# Designing a nanobody against a Rhodanobacteraceae hydrolase

The target, a hydrolase from Rhodanobacteraceae (possibly one domain of it): MLFRAIGLVGTPYRYGGNTPGGGFDCSGLVDYVYRTEAGVALPRTAQEIGALDAPRIRRDDLAPGDLVFFRGRGRRITHVGIYVGEGRFVHAPDTGGTVRLDELDGPYWRQHFLYGKRVLD

The starting nanobody, numbered sequentially along its chain: QVQLVESGGGLVQAGGSLRLSCVVSGSVSDTSIFGWYRQAPGKQRELVAAIIGKSLTYYVDSVKGRFTISKDNAKKTVYLQMNSLKPEDTADYFCNLLTAGRGGGNVWGQGTQVTVSS

Backbone model:
């Protein structure tokens, strides 16, 4: 699971993308990793993934493999990433960027964190 | 600014062991991920092992139980202990630093060759 996510760092962001060759958006990266490593099909959007009937995980209870969800300016989910441990997550951030590692304690991510979700159990 | 220098490669018989070292120069944040990649002739470079933070480690399935990644922060060195080596482990091995954040990315060493004879 996490080995795949880490190995995809540097892959270009592509809106609607869900493959290494075609690039990834945030939910496309999560779907690809979960499908290829756990055989789990996830909904295509961050909002739909966040709405799955699975445990919500508080920030302090995150474990490697958990999904992390963030809001934009409003209150709804706009972004998802994969927690890789020790306060770090991998995600496809936005147009013009690449899949990258970020920190939950970073100013933006700390302020915009909503909850985690544990889909694999 | 950050440089990675690998050492410890060489020729070894199947079943043998080697320890690779990667000396890190420059400033490295505690949020960075270190990895070892390998590239066999005619193949793409593949991630072999990674260490996140103090002790969270990941390995490709083909090396689980045989290879161990570790680091010594005081010596600014990342290690790959390779035991029970097989001819298919023959490759150039590269140390990698993955830095977090918007300006982050991959930093690579020059590589060290490992050859495992049958």
């Amino acid at each position: 699971m996490l080995f795949r996510a880490i190995g995809l760092v540097g892959t270009p962001y592509r809106y609607g993308g869900n493959t290494p060759g075609g690039g990834f958006d945030c939910s496309g990266l999560v779907d690809y990793v979960y499908r290829t490593e756990a055989g789990v099909a996830l909904p295509r959007t961050a909002q739909e993934i966040g709405a799955l009937d699975a445990p919500r995980i508080r920030r302090d209870d995150l474990a490697p493999g958990d999904l992390v969800f963030f809001r934009g300016r409003g209150r709804r989910i706009t972004h998802v990433g994969i927690y890789v441990g020790e306060g770090r997550f991998v995600h496809a951030p936005d147009t013009g960027g690449t899949v990258r590692l970020d920190e939950l304690d970073g100013p933006y991510w700390r302020q915009h964190f909503l909850y985690g979700k544990r889909v694999l159990d | 600014q950050v440089q990675l220098v690998e050492s410890g490669g060489g020729l070894v018989q199947a079943g043998g062991s080697l320890r690779l070292s990667c000396v890190v120069s420059g400033s490295v944040s505690d949020t960075s991920i270190f990895g070892w990649y390998r590239q066999a002739p005619g193949k793409q470079r593949e991630l072999v092992a990674a260490i996140i933070g103090k002790s969270l480690t990941y390995y490709v399935d083909s090396v689980k139980g045989r290879f161990t990644i570790s680091k010594d922060n005081a010596k600014k060195t990342v290690y790959l202990q390779m035991n029970s080596l097989k001819p298919e482990d023959t490759a150039d091995y590269f140390c990698n630093l993955l830095t977090a954040g918007r300006g982050g990315g991959n930093v690579w060493g020059q590589g060290t060759q490992v050859t495992v004879s049958s």

All structures and binding outcomes here are computed predictions, and none is an experimental measurement.

## Variant 1

Problem: What does T31H+L56K+A100V, one edit in each CDR, do to the starting design?

Solution: Predicted affinity decreases. Originally, binder T31 hydrogen-bonds to target R88 and E103, L56 contacts target G85, and A100 rests against target L101. The variant cannot be placed reliably, so its contacts are unknown and no single edit can be blamed.

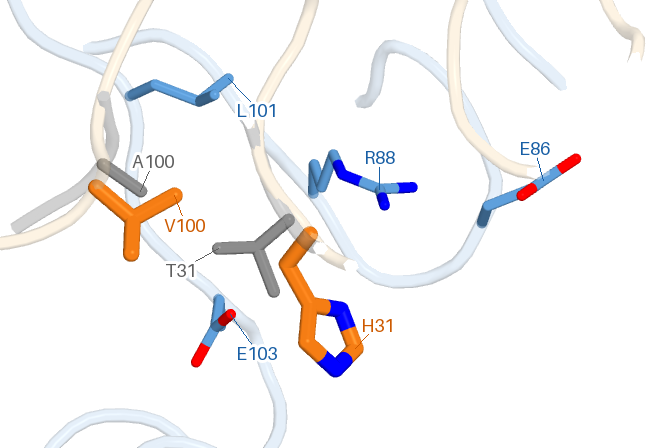
T31H and A100V near target E86, R88, L101 and E103, with old side chains gray, new ones orange and target residues blue. Here and below, any dashes link polar atoms that lie close in one sampled model; the description keeps to bonds found in a majority of the models.

## Variant 2

Problem: How does T31Q+G101H, in CDR1 and CDR3, compare with the start?

Solution: It decreases predicted affinity and leaves the binding mode uncertain. Binder G101 normally forms a main-chain hydrogen bond with target L101. Histidine may not tolerate the glycine's conformation, but the change at 31 could equally be responsible.

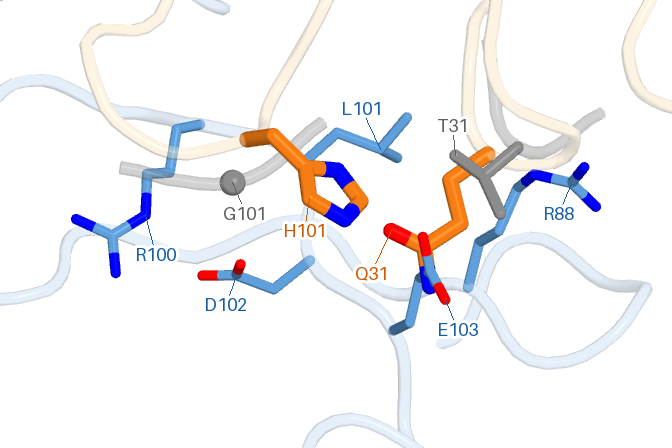
T31Q+G101H laid onto the earlier pose, near target R88, R100, L101, D102 and E103.

## Variant 3

Problem: What follows from T31K+Y58G+A100T, which spans all three CDRs?

Solution: Predicted affinity increases greatly, making this the running best. Binder K31 keeps the backbone hydrogen bond to target R88 and adds a bond to the target's E86 backbone. The hydrogen bond to target E103 passes from position 31 to T100, whose hydroxyl offers what alanine cannot.

G58 gives up the tyrosine's contacts with target L2, I6 and V84, and only grazes F3. Meanwhile, binder I33 reaches target I6, A50 reaches F3, and the I52 backbone bonds to R88, although D30 and L56 lose contacts. Removing the ring may let the nanobody settle differently, but this variant cannot apportion credit.

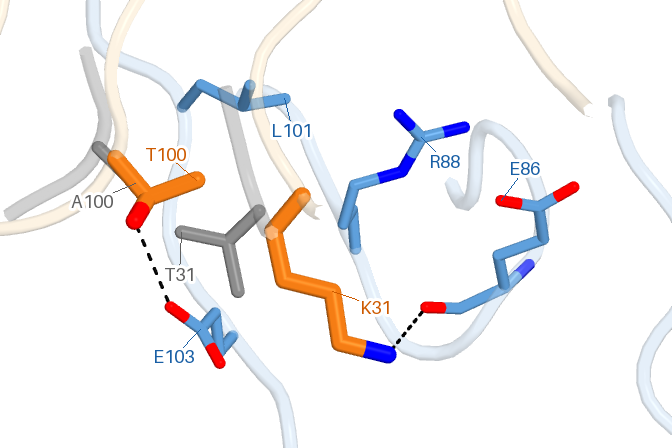
T31K and A100T beside target E86, R88, L101 and E103.

## Variant 4

Problem: How does CDR2 respond to A50Q+G53K+K54R?

Solution: A large decrease in predicted affinity follows, with no dependable pose. In the running best, binder A50 lies against target F3, G53 skims target E86 and R88, and the K54 backbone bonds to E86. Larger polar residues might crowd this region.

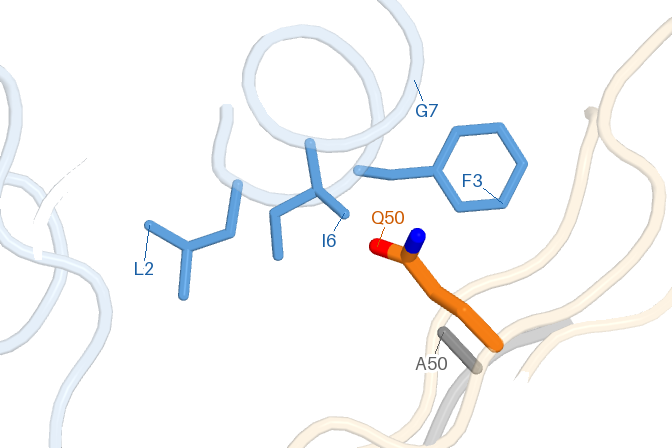
A50Q beside target L2, F3, I6 and G7.

## Variant 5

Problem: What is the effect of I33V+A50K+I52G, in CDR1 and CDR2?

Solution: Predicted affinity decreases. Binder V33 hardly reaches target I6, R88 and L101, which isoleucine contacts. G52 keeps its backbone bond to target R88 but loses L2 and I6. K50 lies against target F3 and I6, and binder S29 and S55 gain hydrogen bonds, yet these apparently cannot offset the thinner hydrophobic packing.

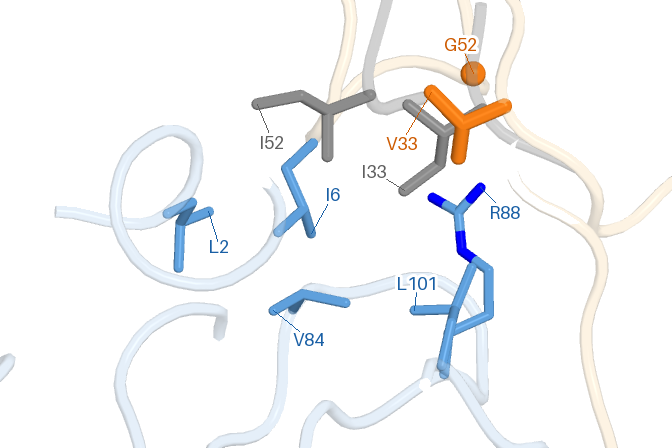
I52G and I33V near target L2, I6, V84, R88 and L101.

## Variant 6

Problem: What does L98I, an isomer swap in CDR3, do?

Solution: It increases predicted affinity and joins the running best. Both side chains contact target V9 and L101, so the contacts do not explain the gain. Isoleucine branches closer to the backbone, which might suit this hydrophobic patch or steady the strand.

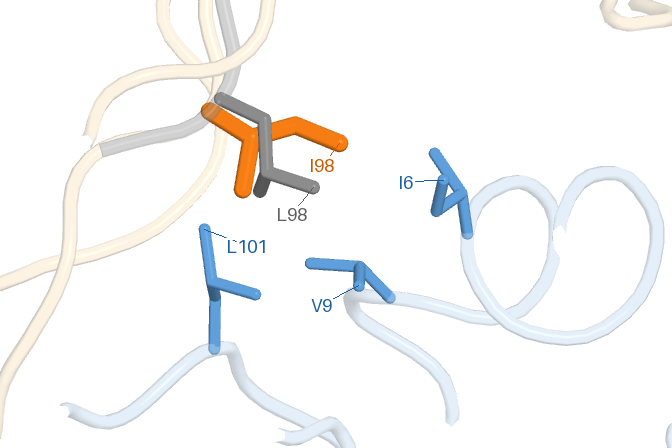
L98I beside target I6, V9 and L101.

## Variant 7

Problem: How does K31W+K54H, with rings replacing lysines in CDR1 and CDR2, fare?

Solution: Predicted affinity decreases sharply. Binder H54 keeps its backbone bond to target E86. W31 keeps its own to target R88, but loses the bond to E86 and the contact with E103. Binder I33 and I52 also lose interactions with R88, and framework L47 leaves target G7, suggesting a wider disturbance of the fit.

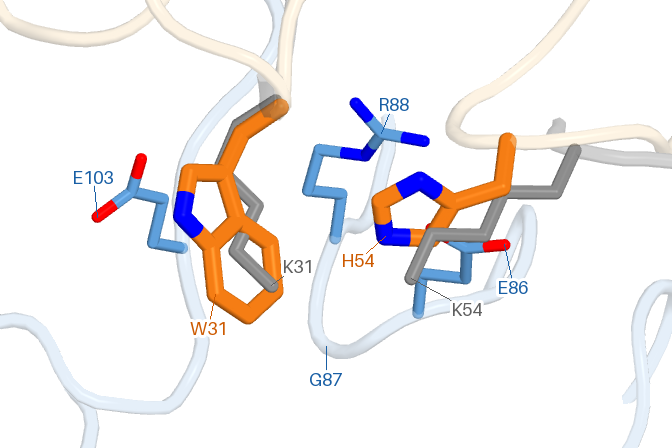
K31W+K54H near target E86, G87, R88 and E103.

## Variant 8

Problem: What happens with T100H+N106D, both in CDR3?

Solution: The decrease in predicted affinity is large, and no trustworthy complex emerges. Binder T100 had bonded to target E103, and N106 to the target's V9 backbone. Histidine may be too bulky, and aspartate lacks asparagine's hydrogen-bond donor, but neither explanation is tested alone.

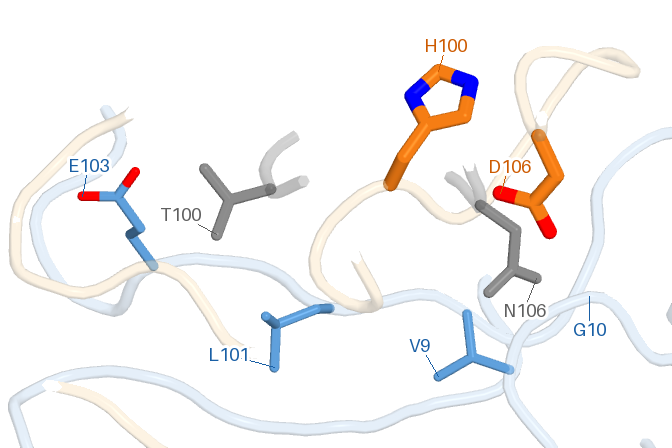
T100H+N106D laid onto the earlier pose, near target V9, G10, L101 and E103.

## Variant 9

Problem: Where does K54N+T99L+R102W, in CDR2 and CDR3, leave the design?

Solution: Predicted affinity decreases. Binder W102 replaces a like-charge encounter with target R100 by packing against it, which looks favorable. N54 retains the backbone bond to target E86, and L99, like threonine, scarcely meets target L101. These contacts do not account for the loss.

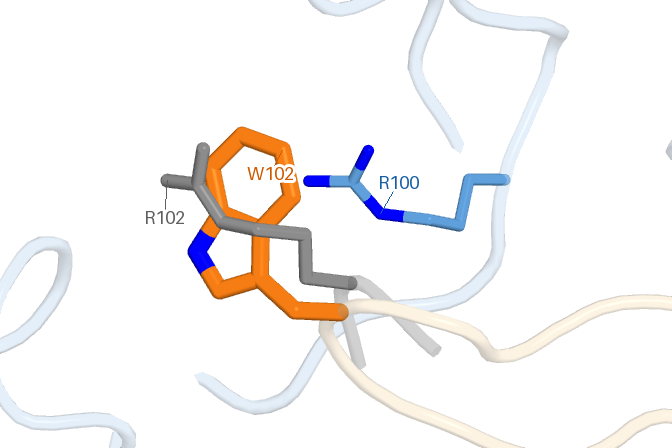
R102W beside target R100.

## Variant 10

Problem: What does L56I do in CDR2?

Solution: Predicted affinity is essentially unchanged, and leucine stays. Isoleucine contacts target L2 and P64, whereas leucine only brushes L2. Extra contact need not bring a net gain.

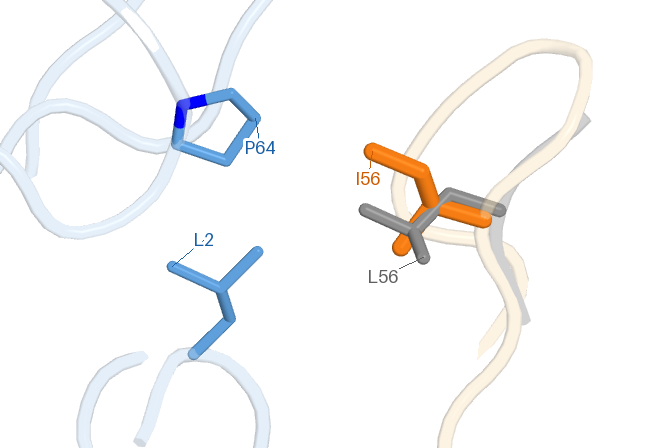
L56I beside target L2 and P64.

## Variant 11

Problem: How does G101P affect the design through CDR3?

Solution: Proline decreases predicted affinity. It contacts target R100 but loses glycine's backbone bonds to target L101 and D102. Binder T100 also loses its bond to target E103, and N106 its bond to V9. Proline has a constrained backbone and no amide hydrogen, so it plausibly reshapes the loop.

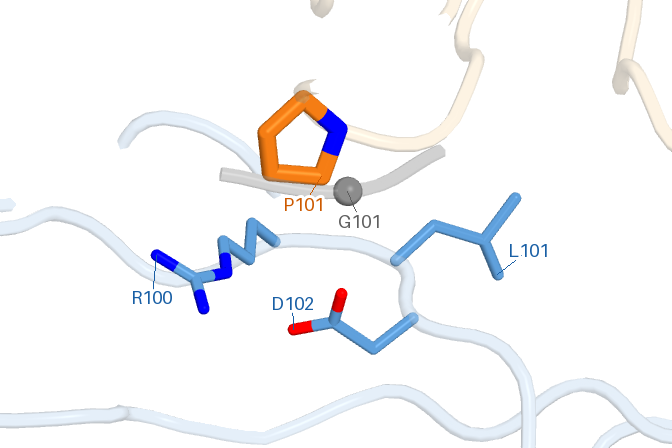
G101P near target R100, L101 and D102.

## Variant 12

Problem: What comes of I52H in CDR2?

Solution: Predicted affinity decreases greatly. Isoleucine covers target L2 and I6 and bonds through its backbone to R88. Histidine gives these up, contacting target V84, G85, E86 and R88 and bonding to the V84 and G85 backbones. Binder A50 also loses target F3, and K54 its bond to E86. The new polar bonds seem a poor trade for nonpolar contact with the helix.

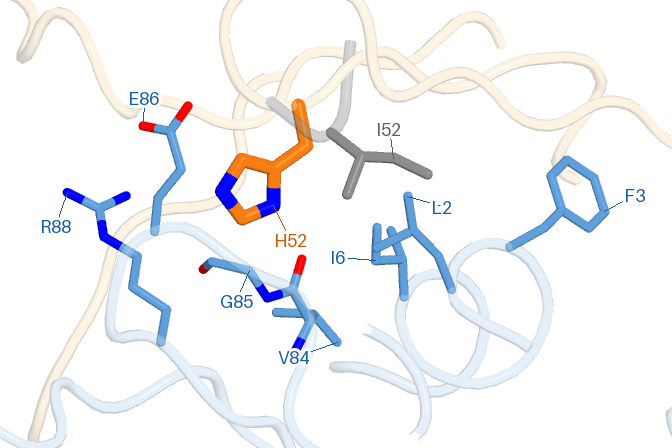
I52H among target L2, F3, I6, V84, G85, E86 and R88.

## Variant 13

Problem: What is the result of Y59I in CDR2?

Solution: Predicted affinity holds about level, and tyrosine is kept. Either residue makes only glancing contact with target F3, so this side chain probably contributes little.

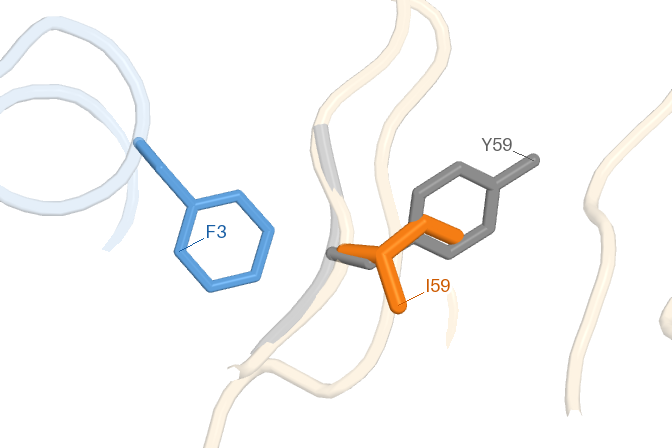
Y59I near target F3.

## Variant 14

Problem: What does G58Y, restoring the original CDR2 tyrosine, do?

Solution: It brings a steep decrease in predicted affinity. Tyrosine contacts target L2, and binder D30 and I52 gain interactions with target R88. However, K31 loses its bond to target E86, I33 loses I6, and L47 loses G7. This single edit shows that glycine is favored over tyrosine in the running best, perhaps because it lets its neighbors seat against the target.

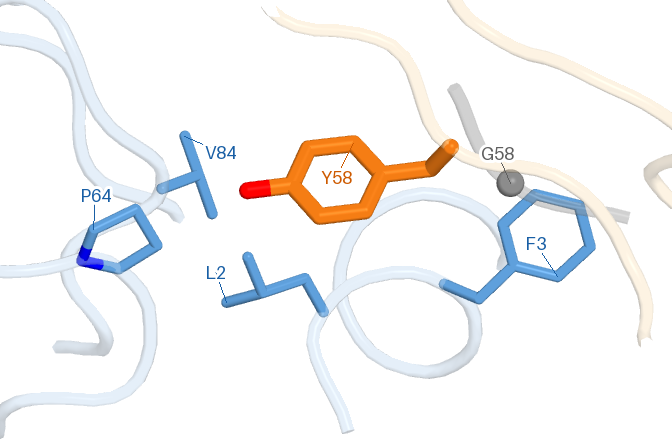
G58Y near target L2, F3, P64 and V84.

## Variant 15

Problem: How does T99I in CDR3 compare?

Solution: There is no appreciable change in predicted affinity, so threonine remains. Both residues hardly touch target L101, leaving the added hydrophobicity little to work on.

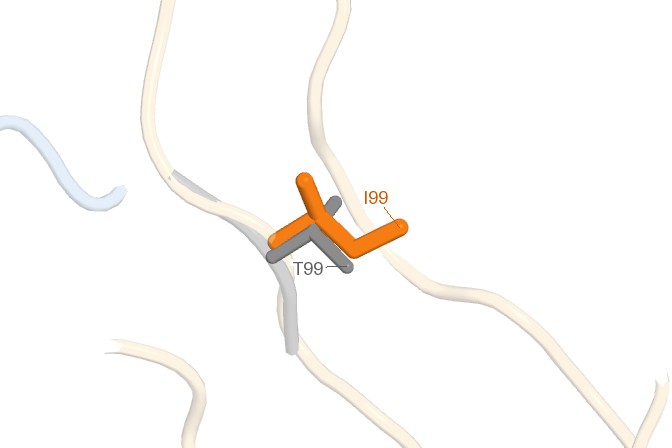
T99I, with no target residue close enough to be drawn.

## Variant 16

Problem: What does K31R+L56I+G58N, in CDR1 and CDR2, produce?

Solution: Predicted affinity decreases substantially. Binder R31 keeps lysine's bonds and forms a salt bridge with target E103, but sits near the like-charged target R88. I56 skims target P64 and V84, while N58 presses on F3. Binder A50 loses target F3, L47 loses G7, and I33 loses R88. Since L56I alone is neutral, repulsion at 31 or bulk at 58 is the likelier cause.

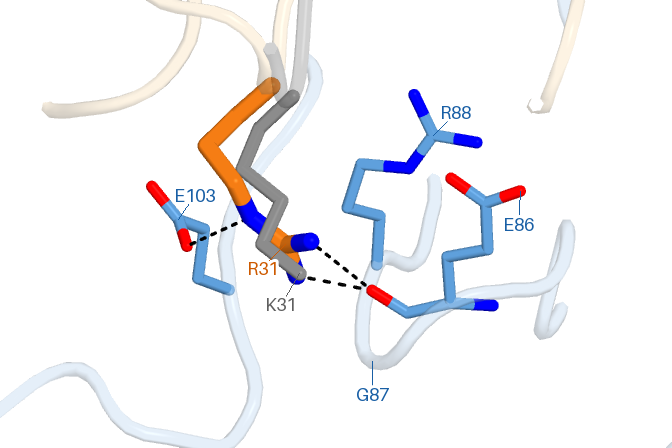
K31R near target E86, G87, R88 and E103.

## Variant 17

Problem: What follows from L56R+N106Q, in CDR2 and CDR3?

Solution: Predicted affinity increases, and both edits are kept. Binder R56 lies against target L2 and P64, while Q106 trades a hydrogen bond to target V9 for packing against it. T100 gains contact with target D102, and G101 loses its bond to target L101. I56 reaches the same residues as R56 without benefit, so that contact alone probably does not explain the gain. Neither edit is isolated.

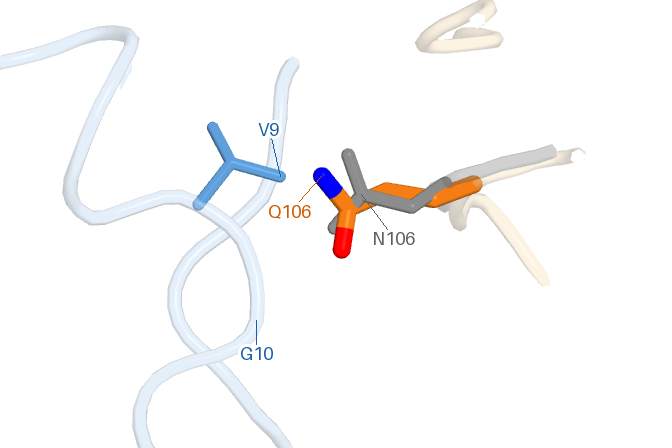
N106Q beside target V9 and G10.

## What this target wants from a binder

The best design overall carries T31K+L56R+Y58G+L98I+A100T+N106Q. Its interface is confidently modelled, and its predicted affinity is far above that of the start.

Final sequence: QVQLVESGGGLVQAGGSLRLSCVVSGSVSDKSIFGWYRQAPGKQRELVAAIIGKSRTGYVDSVKGRFTISKDNAKKTVYLQMNSLKPEDTADYFCNLITTGRGGGQVWGQGTQVTVSS

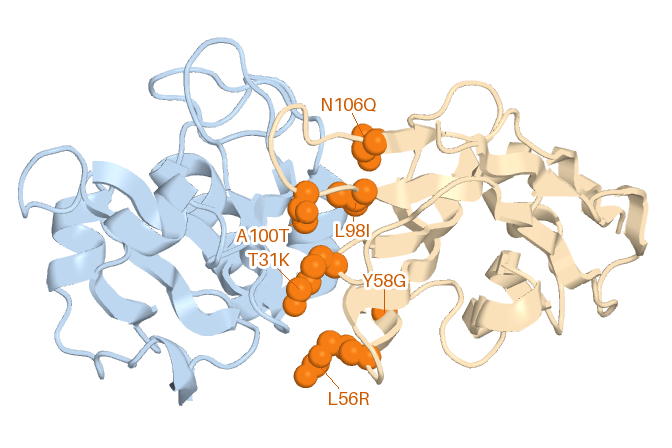
The final complex, with the target pale blue, the binder pale orange and side chains that differ from the start as orange spheres.

The predictions favor nonpolar cover for the target's L2, F3, I6 and G7 helix, supplied by binder I33, L47, A50, I52 and V60, with glycine leaving room at 58. Against target V9 and L101, they favor isoleucine over leucine at binder position 98. R56 and Q106 extend the packing and are supported as a pair.

On the polar side, the favored design holds target E86 and R88 through binder K31 and the backbones of I52 and K54. Binder T100 offers a small hydrogen-bonding side chain to target E103, and G101 bonds through its backbone to target D102. Binder positions 59 and 99 tolerate isoleucine without gain.

The predictions most clearly disfavor histidine at binder position 52, tyrosine at 58 and proline at 101. Combined edits also caution against rings or arginine at 31, long polar residues at 50, and shrinking the isoleucines at 33 and 52.